# Interface replacements in a minibinder against a DUF7253 protein

The target was a DUF7253 domain-containing protein from unclassified Caudoviricetes.

Target sequence: MSKFSGKLGFVTTVESEEGVYLEERKEVPAKGFLRRISNRYKNSDSVNTNLRLSNEVSVIATPWMNNHLMDLRYVVWKGSKWEVQSVSIDPPRVTINLGGLYAHV

Starting minibinder sequence: MGKDEIIKKFYDYADRNPNPTSIFIGGRVRSAKKYWDRKSGESDEPFGPNDLLPDEIIEDLEFVIEQAKIHGDMSPEDLELLEDFVEVVKANQ

A model of the two together, with the target as the first chain:
């Protein structure tokens, strides 16, 4: 079990002008630990073209984070943005299940 | 401030703040109470995967306090209560 230090990425959509929508991103610091590391390779192809991170991250819940959990989309860890697959409320912590790399433009 | 007093203050805090933040702080209060009750022999309830030990409670609360100050998410009175909790945990490890 390893200590985690990274950032949580929150994404919202705002209207910048009539019918035009832009994404706003906010990153906040997060601390916790990694609970599980799964095999990164699991496909029937001989070529691994999709990298997935299948880990649970248990993070310290802060008031700001608690109020914005619906907008949580990715976790910044080891220089990459990892997609949030699911979130569980496990007071006093929040458990985040991570998947592949976050590929939103 | 003693253990029983800080626990009562956080029961009052939860009543004043029926929101997600009070639920997560409540998990830390429950963890501290469980630890103290086991240490004193008043309980044999086992620790679960979401229970925090005193050092973890301190680290968690210090981070929460720091972030709440940065974002302005908690009143000065409530921040002082969290700081008091940290000191009670430190004093009763």

All structures and outcomes described here were predicted computationally, and none was tested by experiment.

## Helix 2 and the target's Pro91–Pro92 loop

In the first trial, G27Y and D60K were introduced into the starting design, and predicted binding declined sharply. Gly27, in binder helix 2, had grazed target Pro91 and Pro92, while Asp60, in helix 3, had rested against target Ile60 and formed a salt bridge with Arg93. The variant could not be placed reliably on the target. A tyrosine may have crowded the prolines, or a lysine may have repelled the arginine, and neither was kept.

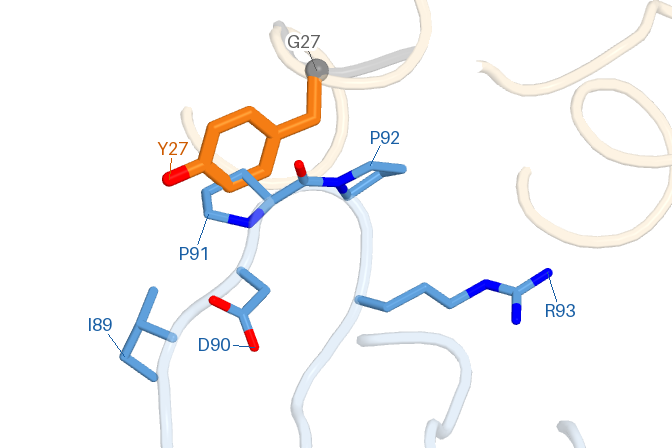
G27Y overlaid on the earlier pose near target Pro91 and Pro92, with the old side chain in gray, the new one in orange and target residues in blue. Dashes in these pictures mark polar contacts in a single prediction; the text follows the consensus of the predictions, so the two can differ.

The binder carrying F24M and H71Y outperformed the starting design in predicted binding. Its flexible Met24 retained the contacts of Phe24 with target Ala61, Ile89, Pro91, Pro92 and Arg93, but gave up Asn66 and Val94. In helix 3, the larger Tyr71 stayed against target Trp64 and also reached Lys26 and Val28, while binder Pro20 newly met target Asn66. Either replacement could have supplied the gain, and both were carried forward.

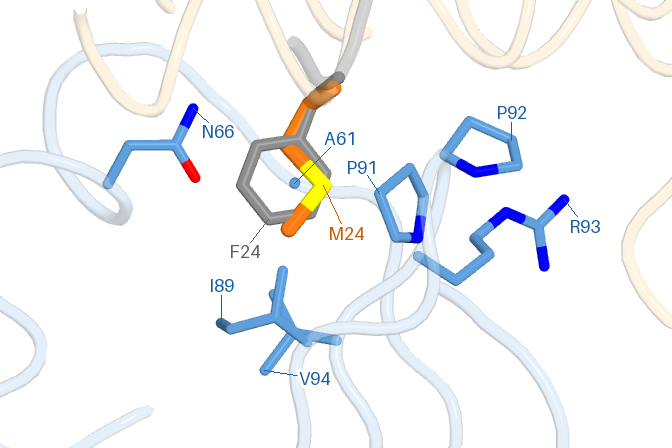
F24M among target Ala61, Asn66, Ile89 and Pro91 to Val94.

I23A with L52V probably left the binder holding the target far less tightly than the best design so far. Binder Ile23 had lain against target Pro91, and Leu52, in a binder loop, against Pro92. No dependable complex emerged, perhaps because the shorter side chains covered these nonpolar rings less well, and the pair was discarded.

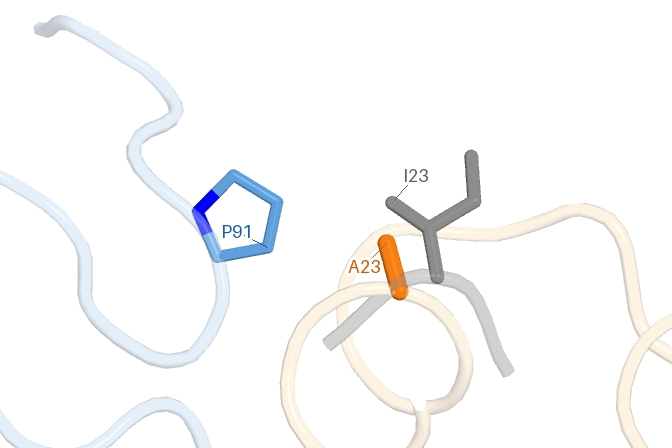
I23A beside target Pro91, overlaid on the earlier pose.

## Helix 3 and the neighbouring nonpolar contacts

In the F63L and Y71Q variant, modelled recognition of the target was much poorer than in the best design so far. Binder Phe63 had spanned target Pro29, Ala30, Lys31, Ile60 and Thr62, and binder Tyr71 had covered target Lys26, Val28 and Trp64. Removing both aromatic rings plausibly deprived helix 3 of broad packing surfaces, although the variant's placement was too uncertain to confirm this. Neither replacement was retained.

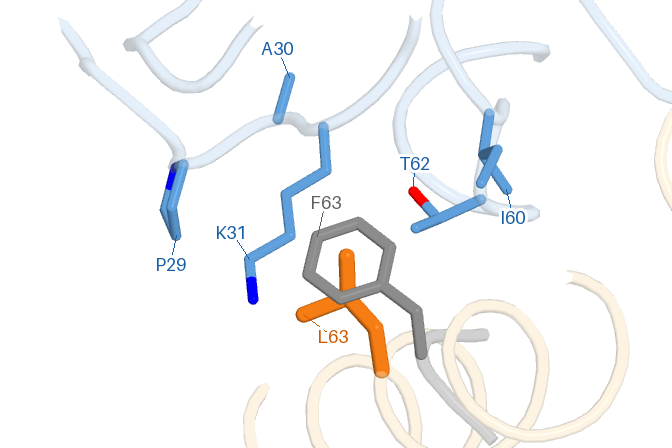
F63L against target Pro29, Ala30, Lys31, Ile60 and Thr62.

The L52V and A68G variant was expected to bind far less tightly than the best design so far. Binder Val52 still met target Pro92, but Gly68 lost the alanine's light touch on target Pro63. Although binder Glu56 gained a salt bridge to target Arg93, helix 2 lost contacts with target Pro63 and Arg93 and a hydrogen bond to the Ala61 backbone. Glycine may have loosened helix 3, or valine may have shifted the binder's seating. The pair was dropped.

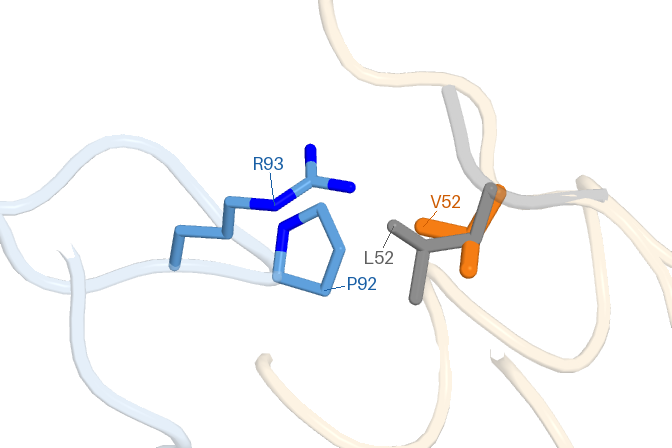
L52V beside target Pro92 and Arg93.

When M24L and V64L were introduced, predicted binding held roughly steady. Binder Leu24 exchanged target Ala61 for Val94, and binder Leu64 moved from target Thr62 and Pro63 to Ile60. Binder Pro20 reached target Ile89, but Phe63 lost target Pro29 and Thr62, and binder Arg28 gave up its hydrogen bond to target Ala61 and approached the like-charged Arg93. Gains and losses may have cancelled, and the best design so far stood.

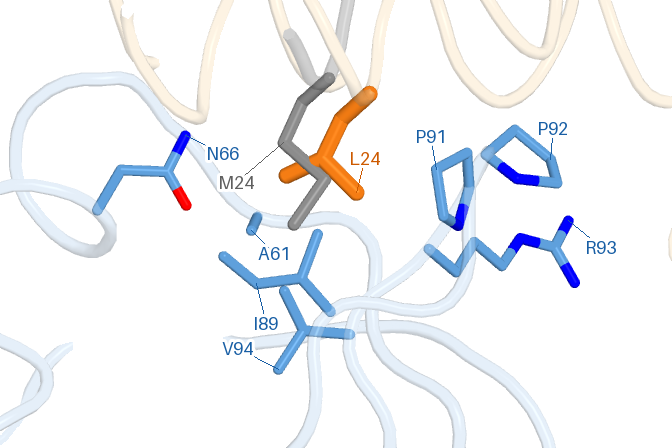
M24L among target Ala61, Ile89 and Pro91 to Val94.

## The binder's loops and charged positions

The binder carrying R30I and L52P fell far short of the best design so far in predicted binding. Its Arg30 had only skimmed target Pro91 and Pro92, whereas Leu52 had packed against Pro92. The variant had no well-defined position on the target. Proline restricts the backbone and may have distorted the binder loop, though the loss of arginine could also have mattered. Both were set aside.

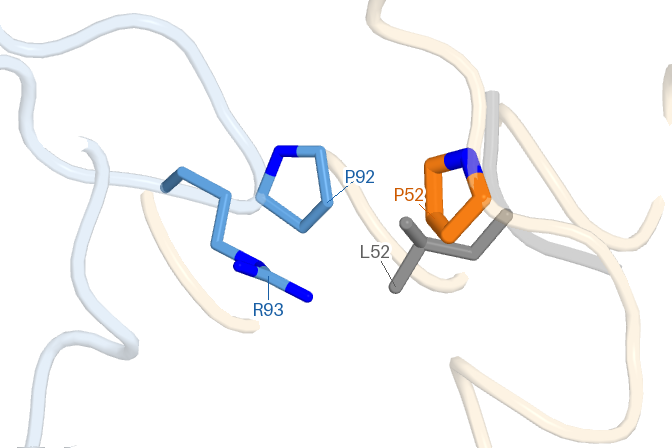
L52P near target Pro92 and Arg93.

I23M together with D73F was predicted to leave binding much weaker. Binder Ile23 had contacted target Pro91, and Asp73, in the loop after helix 3, had lain against target Pro63 and Trp64 while hydrogen bonding to the Trp64 backbone. A phenylalanine side chain cannot stand in for aspartate as a polar partner, which may explain why no credible complex formed. The methionine's share was unresolved, and neither was kept.

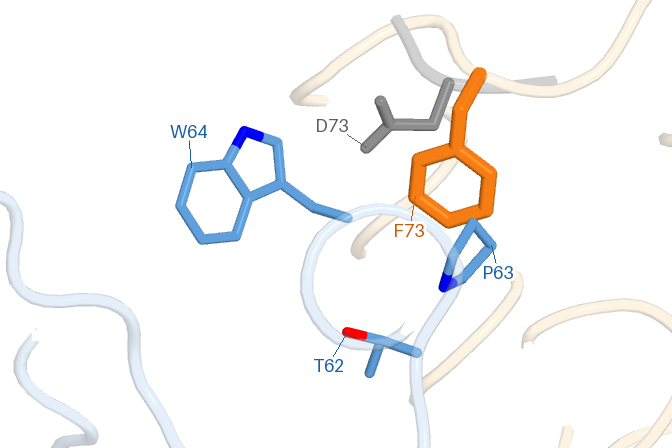
D73F near target Thr62, Pro63 and Trp64, overlaid on the earlier pose.

In the L52F and D60R variant, computed recognition was far poorer than in the best design so far, which remained in place. The replacements put a bulky ring where binder Leu52 had met target Pro92, and a positive charge where binder Asp60 had paired with target Arg93. New contacts could not be assigned reliably. As with D60K, repulsion was a reasonable inference, but neither charge reversal was tried alone.

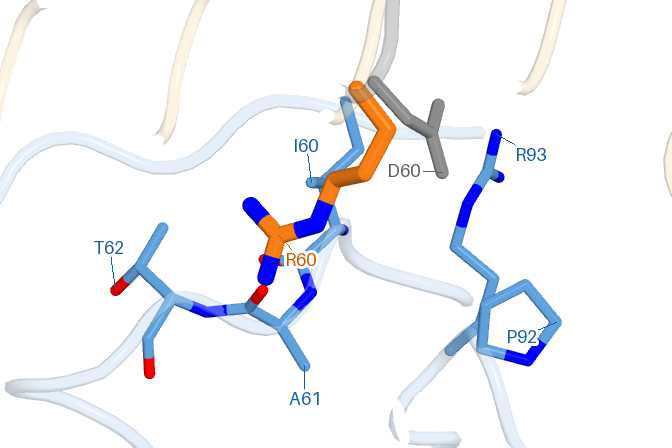
D60R near target Ile60, Pro92 and Arg93, overlaid on the earlier pose.

The E59R and F63Y variant was expected to bind much less tightly, and it was not carried forward. Binder Glu59 had lain just within reach of target Lys3, where arginine would bring like charges together. Tyrosine added a hydroxyl to binder Phe63, whose site beside target Ala30 and Ile60 may have lacked room for it. Without a trustworthy bound arrangement, both explanations remained tentative.

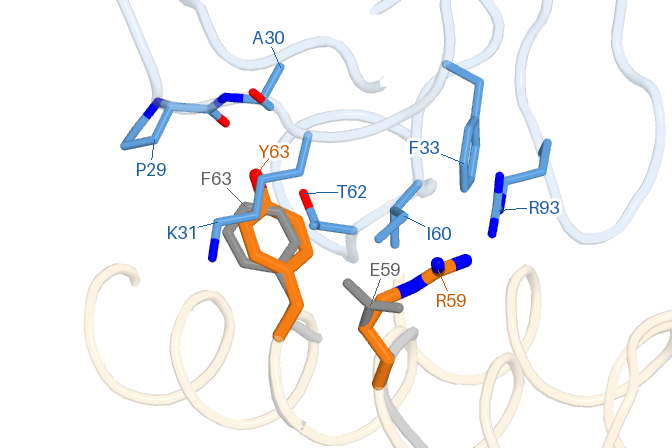
F63Y and E59R near target Pro29 to Lys31, Phe33, Ile60 and Arg93, overlaid on the earlier pose.

## The surface around target Trp64, Asn66 and Ile89

When M24L and Y71H were introduced, predicted binding improved. Binder Leu24 met target Ile89, Pro92, Arg93 and, newly, Val94, giving up Ala61 and Pro91, while the restored His71 contacted only target Trp64. Binder Pro20 gained target Ile89, but other contacts with target Pro29, Ala61 and Thr62 lapsed, so the contacts alone did not explain the gain. This variant became the best design so far. It differed from the start only by F24L, so leucine was favored over phenylalanine in that setting, possibly because it fitted the site more comfortably.

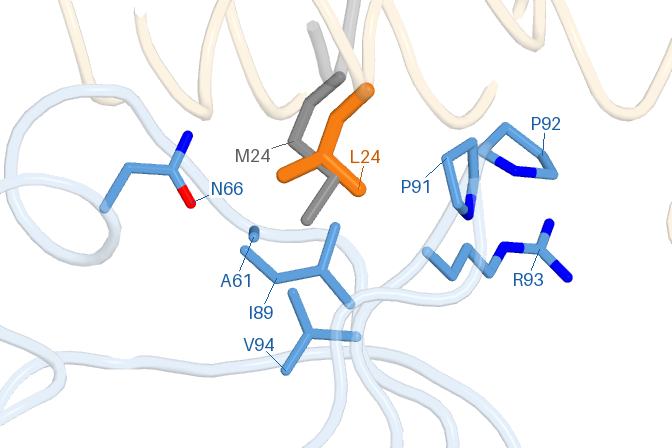
M24L beside target Ala61, Asn66, Ile89 and Pro91 to Val94.

The binder carrying T21L and L52V greatly underperformed this new best design in modelled binding and was discarded. Its Thr21 had hydrogen bonded to target Asn66, which a leucine side chain cannot do, and Leu52 had rested on target Pro92 and Arg93. No reliable docking arrangement remained. Every variant containing Val52 had fared badly, so the loss could not be assigned to the hydrogen bond alone.

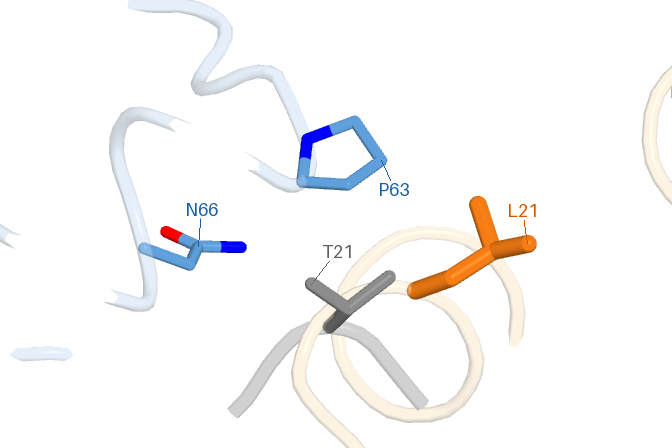
T21L beside target Pro63 and Asn66.

Q67N with D73I left the binder with a far weaker predicted hold on the target. Binder Asn67 preserved the glutamine's contact with target Thr62. Binder Ile73 lay against target Pro63 and Trp64 but lacked the aspartate's hydrogen bond to the Trp64 backbone. This suggested that nonpolar packing could not replace that bond, although the shorter side chain at position 67 may have contributed. Neither was adopted.

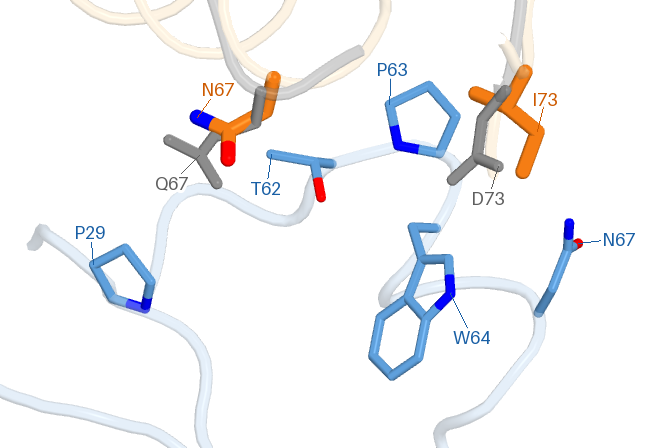
D73I and Q67N near target Thr62, Pro63 and Trp64.

## The proline-bearing loops and their margins

In the L24F and R28Y variant, predicted recognition was about equal to that of the best design so far, which was retained. Binder Phe24 recovered target Ala61, Asn66 and Pro91, while Tyr28 stayed against target Pro92 without the arginine's hydrogen bond to its backbone. Binder Phe63 regained target Pro29, and binder Pro20 lost target Ile89. Given the earlier preference for Leu24, a helpful tyrosine may have offset a less favorable phenylalanine.

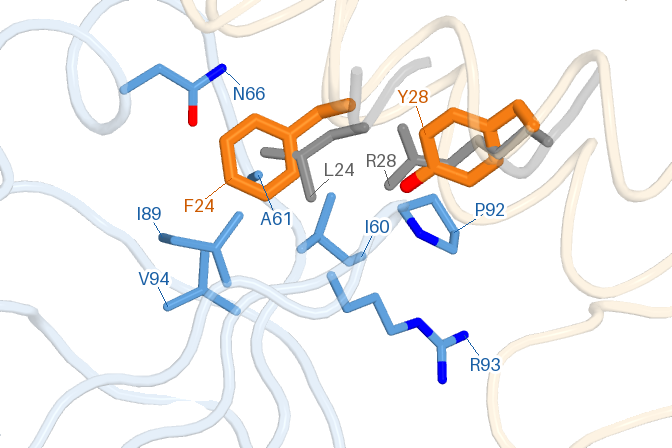
L24F and R28Y among target Ala61, Asn66, Ile89 and Pro92 to Val94.

The N50L and A68R variant was expected to bind far less tightly than the best design so far. Asn50, in a binder loop, had made only glancing contact with target Asp90, Pro91 and Pro92, and binder Ala68 had sat against target Pro63. A long, charged arginine may not have fitted the alanine's space, or leucine may have disturbed the loop. The complex was too uncertain to distinguish these causes, and both replacements were dropped.

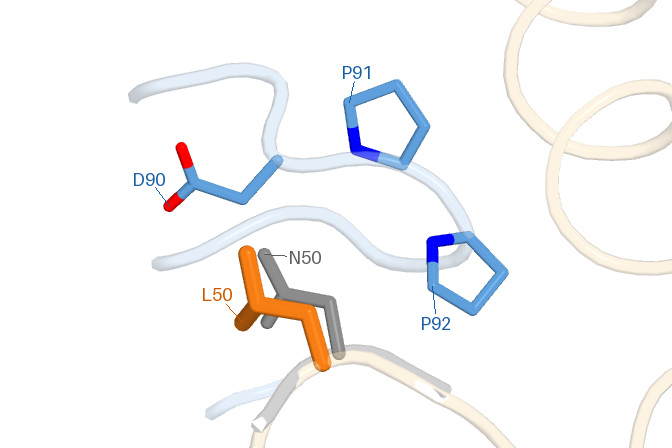
N50L near target Asp90, Pro91 and Pro92, overlaid on the earlier pose.

When I23V and M74I were introduced, computed binding changed little. Binder Val23 still met target Pro91 and Ile74 still met target Pro63, although binder Ala68 lost its contact with that proline. Both positions appeared to tolerate these modest nonpolar exchanges, but neither was carried forward.

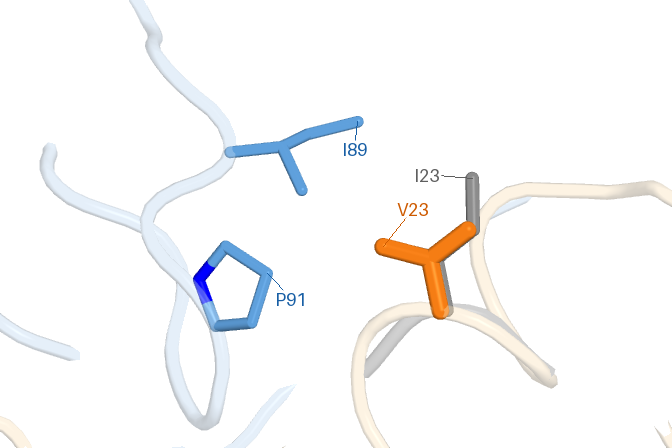
I23V beside target Ile89 and Pro91.

The binder carrying F63L and D73N fell well below the best design so far in predicted binding and was set aside. Leucine removed the ring that had covered target Ala30, Lys31, Ile60 and Thr62. Asparagine removed the charge beside the backbone of target Trp64, possibly weakening the hydrogen bond there. The variant could not be positioned with confidence, and its large decline echoed earlier trials at both positions.

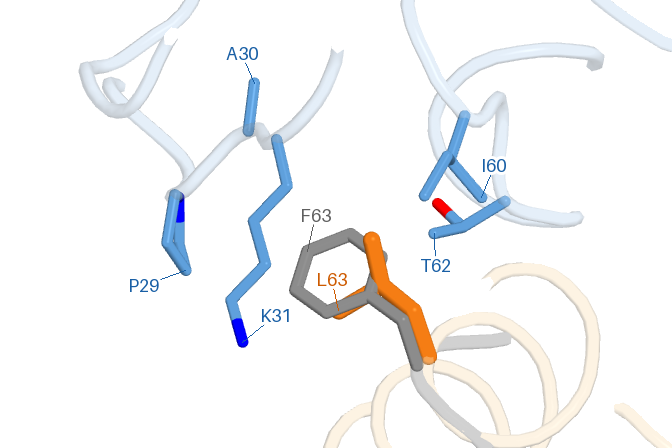
F63L near target Pro29 to Lys31, Ile60 and Thr62, overlaid on the earlier pose.

P20L with R28Y was predicted to leave the binder holding the target more tightly than the best design so far. Binder Leu20 kept the proline's contacts with target Asn66 and Ile89, and Tyr28 again met target Pro92 without the arginine's hydrogen bond. Binder Leu24 gained target Ala61 and Pro91 but lost Arg93, binder Ile23 left target Pro91, and Phe63 regained target Pro29. Aromatic rings pack well against proline, and leucine may have reseated helix 2, but neither effect was isolated. Both replacements were kept.

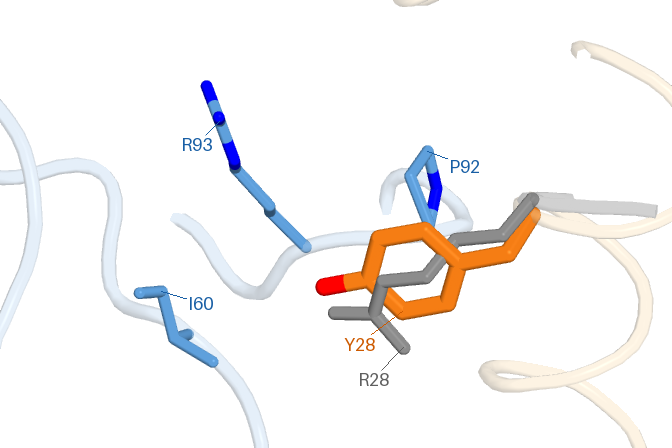
R28Y beside target Ile60, Pro92 and Arg93.

## The interface as a whole

The best design overall carried P20L, F24L and R28Y. It had a confidently modelled interface and was predicted to bind far better than the starting design.

Final sequence: MGKDEIIKKFYDYADRNPNLTSILIGGYVRSAKKYWDRKSGESDEPFGPNDLLPDEIIEDLEFVIEQAKIHGDMSPEDLELLEDFVEVVKANQ

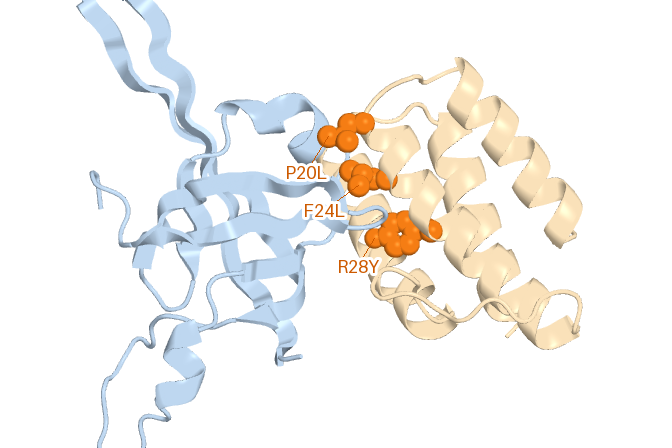
The whole final complex, with the target in pale blue, the binder in pale orange and side chains that differ from the start as orange spheres.

The predictions favored a largely nonpolar face on binder helix 2. Leu20 lay against target Asn66 and Ile89, Leu24 sat among target Ala61, Ile89, Pro91, Pro92 and Val94, and Tyr28 joined the loop residue Leu52 on target Pro92. On the other side, they favored retaining binder Phe63 across target Pro29 to Lys31, Ile60 and Thr62, with Gln67 on target Thr62, a small Ala68 beside target Pro63, and histidine or tyrosine at position 71 against target Trp64. Binder positions 23 and 74 accepted valine and isoleucine together.

The favored designs also kept their polar partners: binder Thr21 for target Asn66, the acidic Glu59 and Asp60 for target Lys3 and Arg93, and binder Asp73 for the backbone of target Trp64. The predictions argued against positive charge at binder positions 59 and 60, bulk at 27, glycine or arginine at 68, and the tested replacements of Leu52, Phe63 and Asp73. Because these changes were all made in pairs, the cautions were best supported at positions 52, 60, 63 and 73, where large predicted losses recurred with different accompanying replacements.